Biochemist: What is the target?

Structural biologist: A protein from Kitasatospora containing a DNA-binding phage zinc finger domain, possibly only part of the full chain.

The target sequence: MTGQQTFSGKPARGAAEPLPTREQLLNLVNRTERHVLTPAETHQLRVGVVHLASQLGGAGAAIRRLTAERDAARRERDEAVRELALSGPQVVGCPFCGASAGERCTSVRGAEPPRQPHVARLDAAQRWVFRQALNEAS

Biochemist: The starting minibinder is: SEPERVARLIEAWLKEEKKIVRSEGDQFAVLGELIKIVLDLKADGYEVDEERIFELYSQFIIQ

Folding the sequences together gives this model.
């Protein structure tokens, strides 16, 4: 007896079979506590679970990829900020002695340049980096 | 106020970092961490007084 394929309650050909809704799947799960599911109900449950598992896997992969891209972009920015800070205070001019960017500090009254930048230049350079990094992120 | 409470937490952290900073390289490492902390706080919706935060950093780390 094979007439069920042609006369079942579902569209046979030319139409996509609708996926079970969330409510339908939960109803099927609840029924398994008290009944043996019919073959049609078992098929619907399997199809629905496979579809949800696929969607969940796809969403998880997308989240991991976007998180990795965000983390990589943050690392690139942090590295650029550190490289600018480590290039030294010569990124800015010195507010104390008037030295130009790219030039070493000079002693205000001495002939020999100081071995370390003036503290005011350290503050100015690092303040500049701090402001730049925060502005780019906003 | 929220910006003042944020500044107090950062000040406490800066006081601990001061104990181990010995070079300009150490200063720059702390600056990088400070920038990250401020950005994360702002992303989480905290109100941050950036000028005050840098003044604390300068006071404890640069000076």
């Amino acid at each position: 007896m094979t007439g069920q394929q042609t006369f079942s309650g579902k569209p046979a050909r030319g139409a996509a079979e609708p996926l079970p809704t969330r409510e339908q799947l939960l109803n099927l799960v609840n029924r398994t506590e008290r009944h043996v599911l019919t073959p049609a109900e078992t098929h619907q449950l399997r199809v629905g679970v496979v579809h949800l598992a696929s969607q969940l896997g796809g969403a998880g992969a997308a989240i991991r990829r976007l998180t990795a891209e965000r983390d990589a972009a943050r690392r690139e920015r942090d590295e650029a900020v550190r490289e600018l800070a480590l290039s030294g205070p010569q990124v800015v001019g010195c507010p104390f002695c008037g030295a130009s960017a790219g030039e070493r500090c000079t002693s205000v009254r001495g002939a020999e340049p100081p071995r370390q930048p003036h503290v005011a230049r350290l503050d100015a350079a690092q303040r500049w980096v701090f402001r730049q990094a925060l502005n780019e992120a906003s | 106020s929220e910006p003042e409470r944020v500044a107090r937490l950062i000040e406490a952290w800066l006081k601990e970092e001061k104990k181990i900073v010995r070079s300009e390289g150490d200063q720059f490492a702390v600056l990088g961490e400070l920038i990250k902390i401020v950005l994360d706080l702002k992303a989480d919706g905290y109100e941050v007084d950036e000028e005050r935060i840098f003044e604390l950093y300068s006071q404890f780390i640069i000076q």

Where does it sit?

Structural biologist: Its second and third helices face a mostly helical site, around target residues R74 to P89 and P117 to A137. The binder ends at 63, so higher numbers always belong to the target. All structures and binding effects here come from prediction, not from laboratory measurement.

Biochemist: What do D40V, E50A and I53N do together?

Structural biologist: That candidate ranks lower than the start. In helix 3, E50 rests against the target's L134, whereas alanine meets F130 instead, and N53 gives up a faint contact with F130. Position 40 has no steady contact either way. Thinner cover for these hydrophobic residues may be the cost.

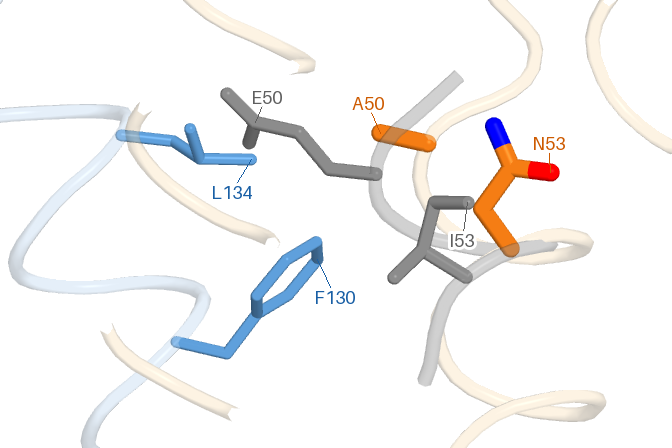
E50A and I53N near the target's F130 and L134, with old side chains gray, new ones orange and target residues blue. Each close-up shows one of several predicted models, with close polar atoms joined by dashes; the text counts only contacts that most of the models share.

Biochemist: And E24A, Y57E and I62V?

Structural biologist: A far poorer predicted binder, with no reliable placement on the target. E24 only grazes the site, but Y57 hydrogen-bonds to Q126, and I62 lies against L122, D123 and Q126. Removing the ring and shortening I62 may leave Q126 poorly supported.

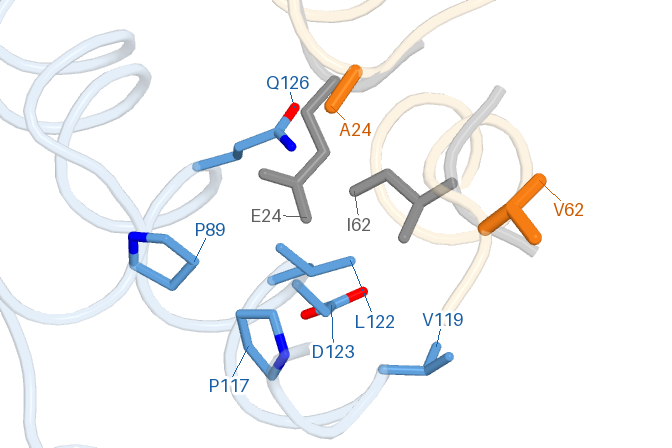
I62V and E24A laid onto the earlier pose, near the target's P117, L122, D123 and Q126.

Biochemist: How about L39K, E50F and Q63F?

Structural biologist: Binding becomes much less likely by the model, which cannot settle on a pose. L39 in helix 2 normally covers L134 and A137, a poor place for a charge. The phenylalanines also add bulk near L134 and D123, so the blame is uncertain.

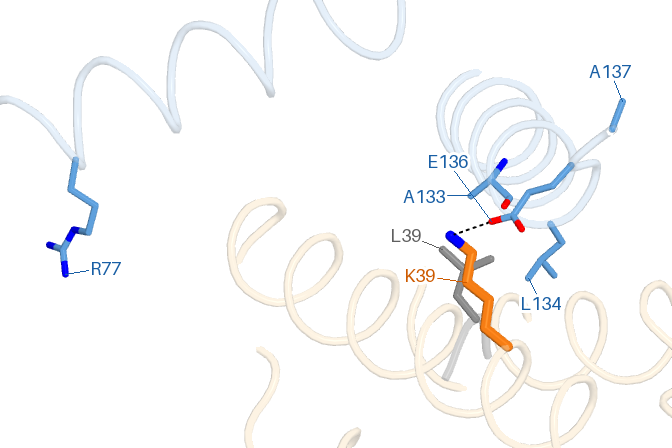
L39K near the target's R77, L134 and A137.

Biochemist: What about E50V, Y57S and S58Y?

Structural biologist: They rank far lower, and the docking is uncertain. The original residues touch L134 and hydrogen-bond to Q126 and D123, respectively. Serine probably cannot reach Q126, while tyrosine may crowd D123.

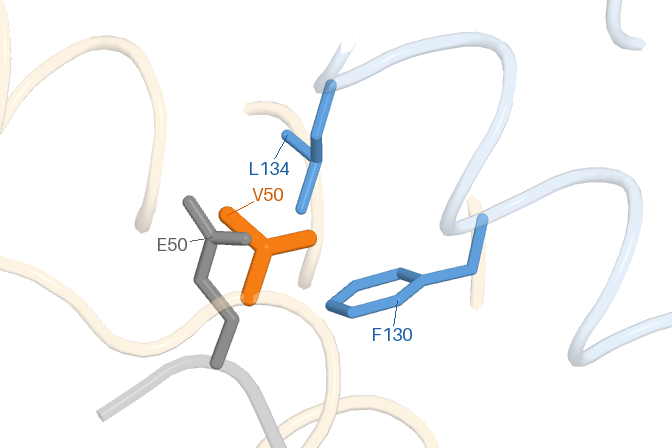
E50V laid onto the earlier pose, beside the target's F130 and L134.

Biochemist: Next, E24W, K36L and F54W?

Structural biologist: The modelled interaction gets much weaker. W54 keeps phenylalanine's partners, Q126, R127 and F130, W24 meets L122, and position 36 stays clear. But the binder shifts, losing the S58 bond to D123 and I62's contacts with L122 and D123. The bulky rings may pry helix 3 away.

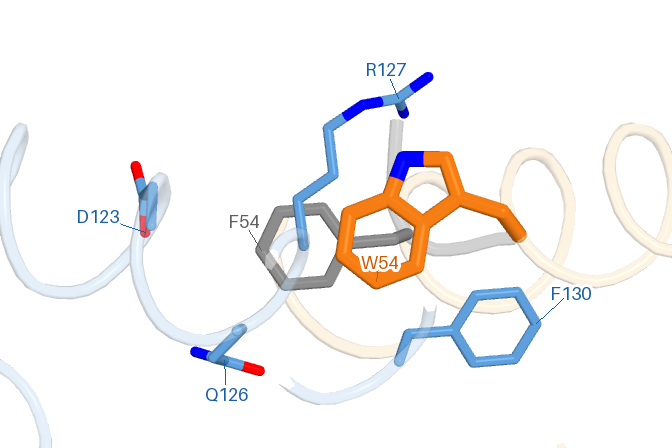
F54W among the target's D123, Q126, R127 and F130.

Biochemist: And A12G with F54Y?

Structural biologist: The ranking is essentially unchanged, so the start stays. Position 12, in helix 1, has no steady target contact. Y54 keeps the ring contacts and adds hydrogen bonds to D123 and the R127 backbone, while I62 loses L122. Extra hydrogen bonds need not bring a net gain.

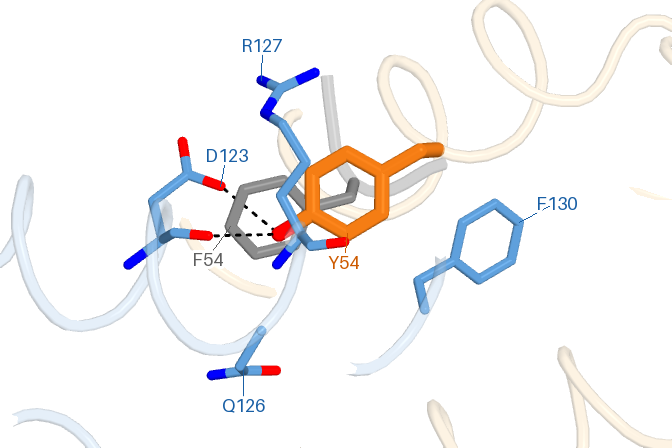
F54Y with the target's D123, Q126, R127 and F130.

Biochemist: What comes of I53M and Q63E?

Structural biologist: A better predicted binder, and both changes carry forward. M53 grazes F130 as isoleucine does, and the terminal E63 drops glutamine's faint contacts with V119 and D123. Elsewhere, E24 settles against P89 and P117, and F28 against G88. That closer seating may help, though neither change explains it directly.

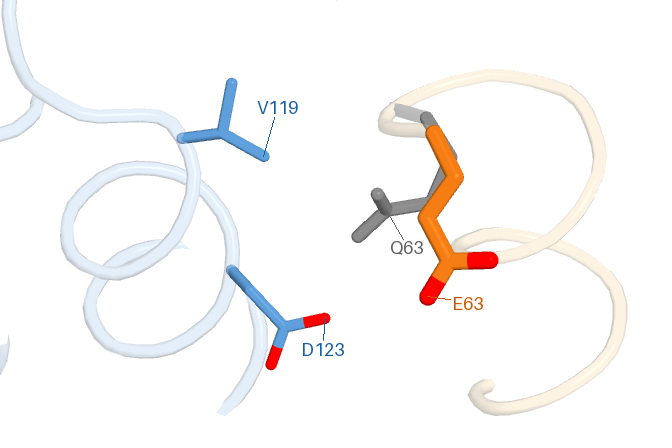
Q63E near the target's V119 and D123.

Biochemist: On that background, F28S, L31I and I62L?

Structural biologist: The candidate ranks far below the best design so far and has no dependable pose. F28 spans A85, G88, P89 and Q126, a space serine cannot fill. The other changes alter branching where L31 meets Q126, V129 and F130, and where I62 meets L122, D123 and Q126.

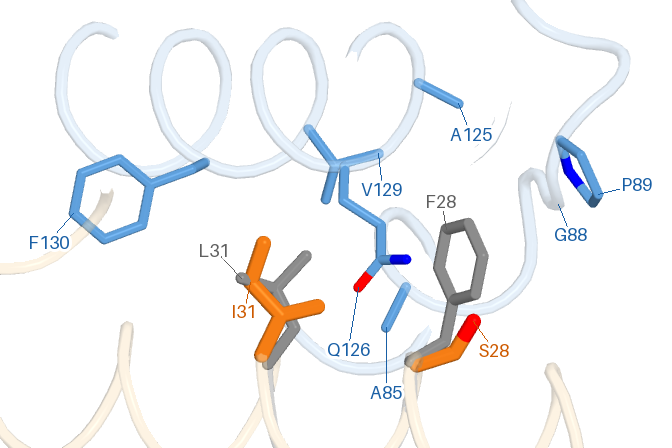
F28S and L31I laid onto the earlier pose, near the target's A85, Q126, V129 and F130.

Biochemist: Then F60Y and E63Q?

Structural biologist: Much less likely to bind, by the model. Q63 brushes V119 and D123 again, and the recent E24 and F28 contacts vanish, although F28 gains V129. That suggests position 63 influences the seating, but Y60, despite lacking steady target contact, could contribute.

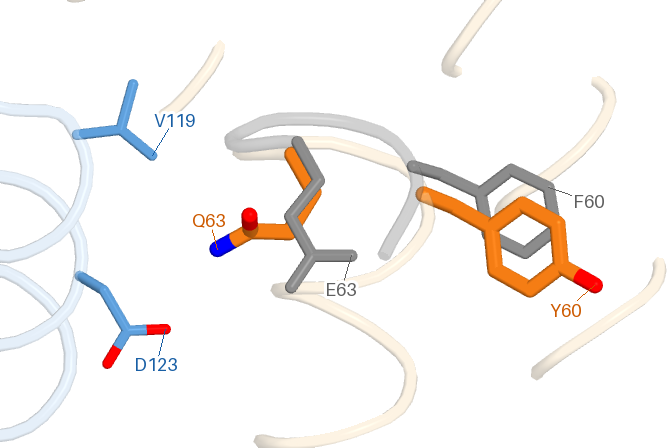
E63Q and F60Y, with the target's V119 and D123.

Biochemist: What of G32A, E51D and Y57H?

Structural biologist: The modelled interaction gets stronger, making this the best design so far. H57 keeps the hydrogen bond to Q126 with a smaller ring. A32 lightly touches A85 as well as V81, and may steady helix 2, since alanine favors helices more than glycine. D51 drops a faint contact with R131, and V38 leaves L134. No single change can be credited.

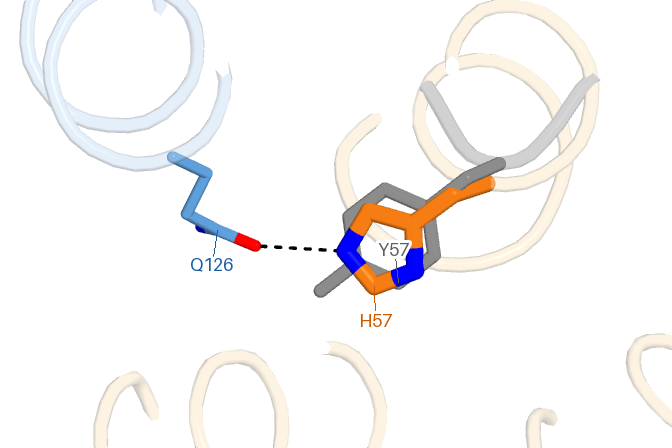
Y57H beside the target's Q126.

Biochemist: From there, F28D and K36R?

Structural biologist: A much poorer predicted binder, which the model cannot place reliably. K36 lies against D78, and arginine preserves its charge. Aspartate seems the likelier problem, putting a charge into F28's largely nonpolar niche at A85, G88, P89 and A125.

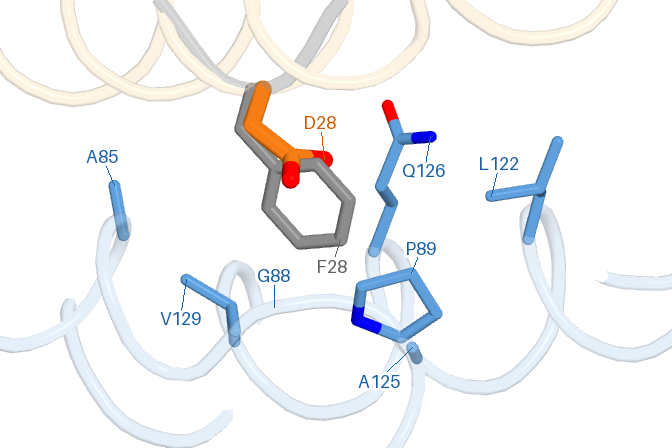
F28D laid onto the earlier pose, among the target's A85, G88, P89, A125 and Q126.

Biochemist: And Q27R, F28I and D44I?

Structural biologist: These rank far lower, with no trustworthy pose. In the best design so far, Q27 hydrogen-bonds to Q126 and D44 forms a salt bridge with R74. Isoleucine can supply neither that charge nor F28's flat ring.

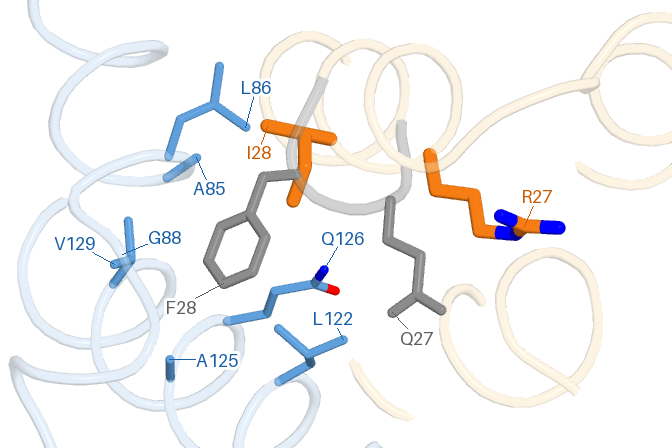
F28I and Q27R near the target's A85, G88, A125 and Q126.

Biochemist: How do L31Q, I35M and F54Y fare?

Structural biologist: Binding is far less likely by the model, and the placement is unclear. All three original residues touch F130, with I35 also reaching V81 and A133. Since Y54 is tolerated in an earlier candidate, suspicion falls on polar Q31 or flexible M35.

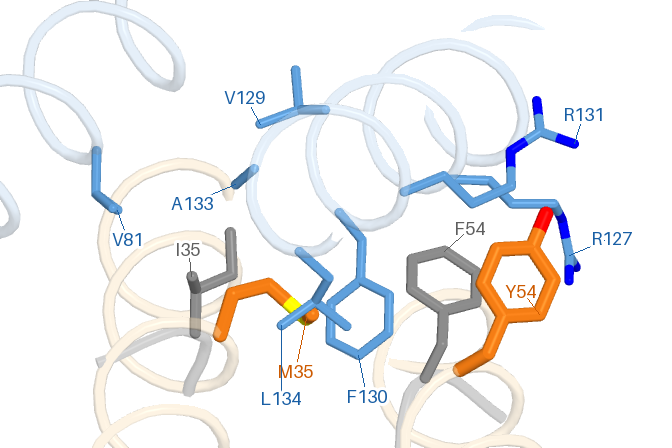
F54Y and I35M laid onto the earlier pose, near the target's V81, R127, F130 and A133.

Biochemist: What about E24K with Q27R?

Structural biologist: The modelled interaction weakens sharply. K24 trades P89 and P117 for L122, and R27 only skims Q126 where glutamine hydrogen-bonds. Losing that bond plausibly matters, even though E63 is no longer close to the like-charged D123.

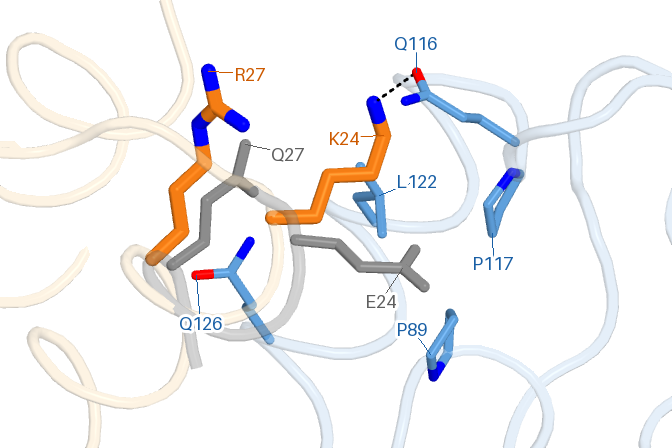
E24K and Q27R near the target's P89, P117, L122 and Q126.

Biochemist: And E24D, E55Y and E63K?

Structural biologist: It ranks about level and is not kept. D24 also trades the prolines for L122, so those contacts look dispensable. Y55 loses a salt bridge to R127, while K63 removes the like-charge pairing with D123. K36 gains V81 and V38 regains L134, so gains and losses may cancel.

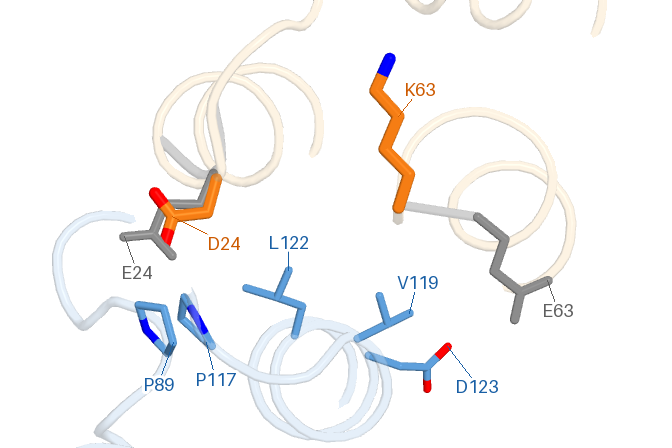
E24D and E63K near the target's P89, P117, L122 and D123.

Biochemist: What happens with F28H and F54L?

Structural biologist: The candidate ranks much lower. H28 merely brushes A85, L86 and Q126, and L54 keeps R127 and F130 but exchanges Q126 for R131. The binder shifts, Q27 loses its hydrogen bond and E24 leaves the prolines. The phenylalanines may hold both helices in position around Q126.

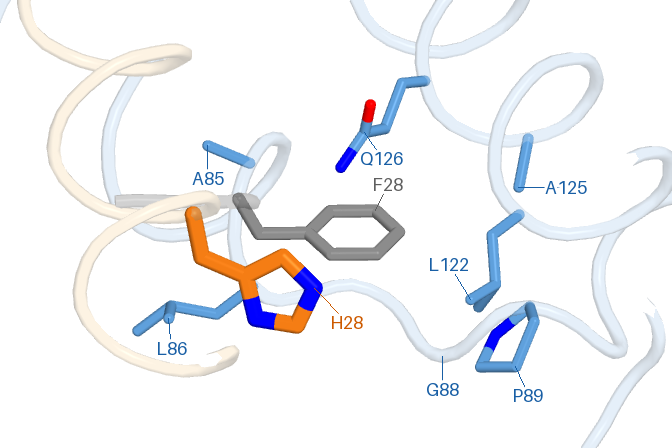
F28H near the target's A85, L86 and Q126.

Biochemist: And D40F with F54M?

Structural biologist: Another far poorer predicted binder. In this background D40 forms salt bridges with R74 and R77, whereas F40 makes no steady contact. M54 retains phenylalanine's partners, and E24 swaps P89 for L122. The lost charge pairs are a plausible cause, though the missing ring may matter too.

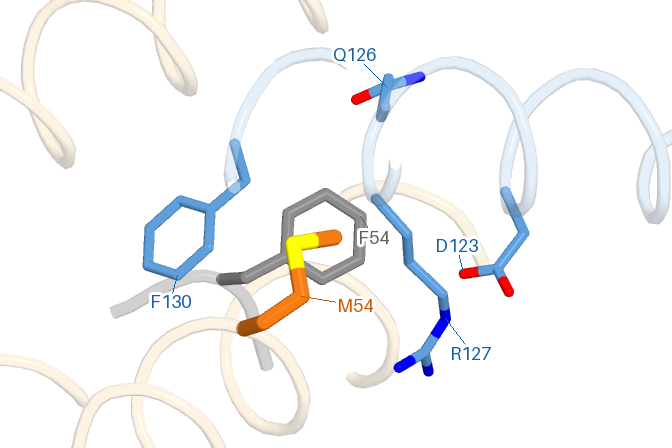
F54M among the target's D123, Q126, R127 and F130.

Biochemist: Which design is best overall?

Structural biologist: The one carrying G32A, E51D, I53M, Y57H and Q63E. It ranks far higher than the start, with a confidently predicted interface.

Its sequence: SEPERVARLIEAWLKEEKKIVRSEGDQFAVLAELIKIVLDLKADGYEVDEDRMFELHSQFIIE

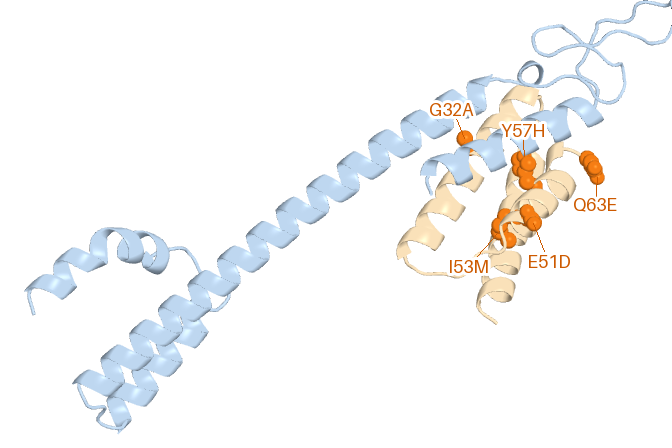
The final complex, with the target pale blue, the binder pale orange and side chains that differ from the start as orange spheres.

Biochemist: So what does this target want?

Structural biologist: The predictions favor a hydrophobic center: F28 against A85, G88, P89 and A125; L31, L34, I35 and F54 around F130; and L39 over L134 and A137. Position 54 also appears to accept tyrosine. Q27 and H57 hydrogen-bond to Q126, the small S58 bonds to D123, and I62 lies against both. At the rim, acidic D40 and D44 complement the R74 and R77 patch, while E55, facing R127, appears more negotiable.

Because the changes come in groups, the warnings are inferences. The predictions argue against replacing F28, putting arginine at 27, placing polar or charged side chains at 31 or 39, and using tryptophan or a nonaromatic residue at 54.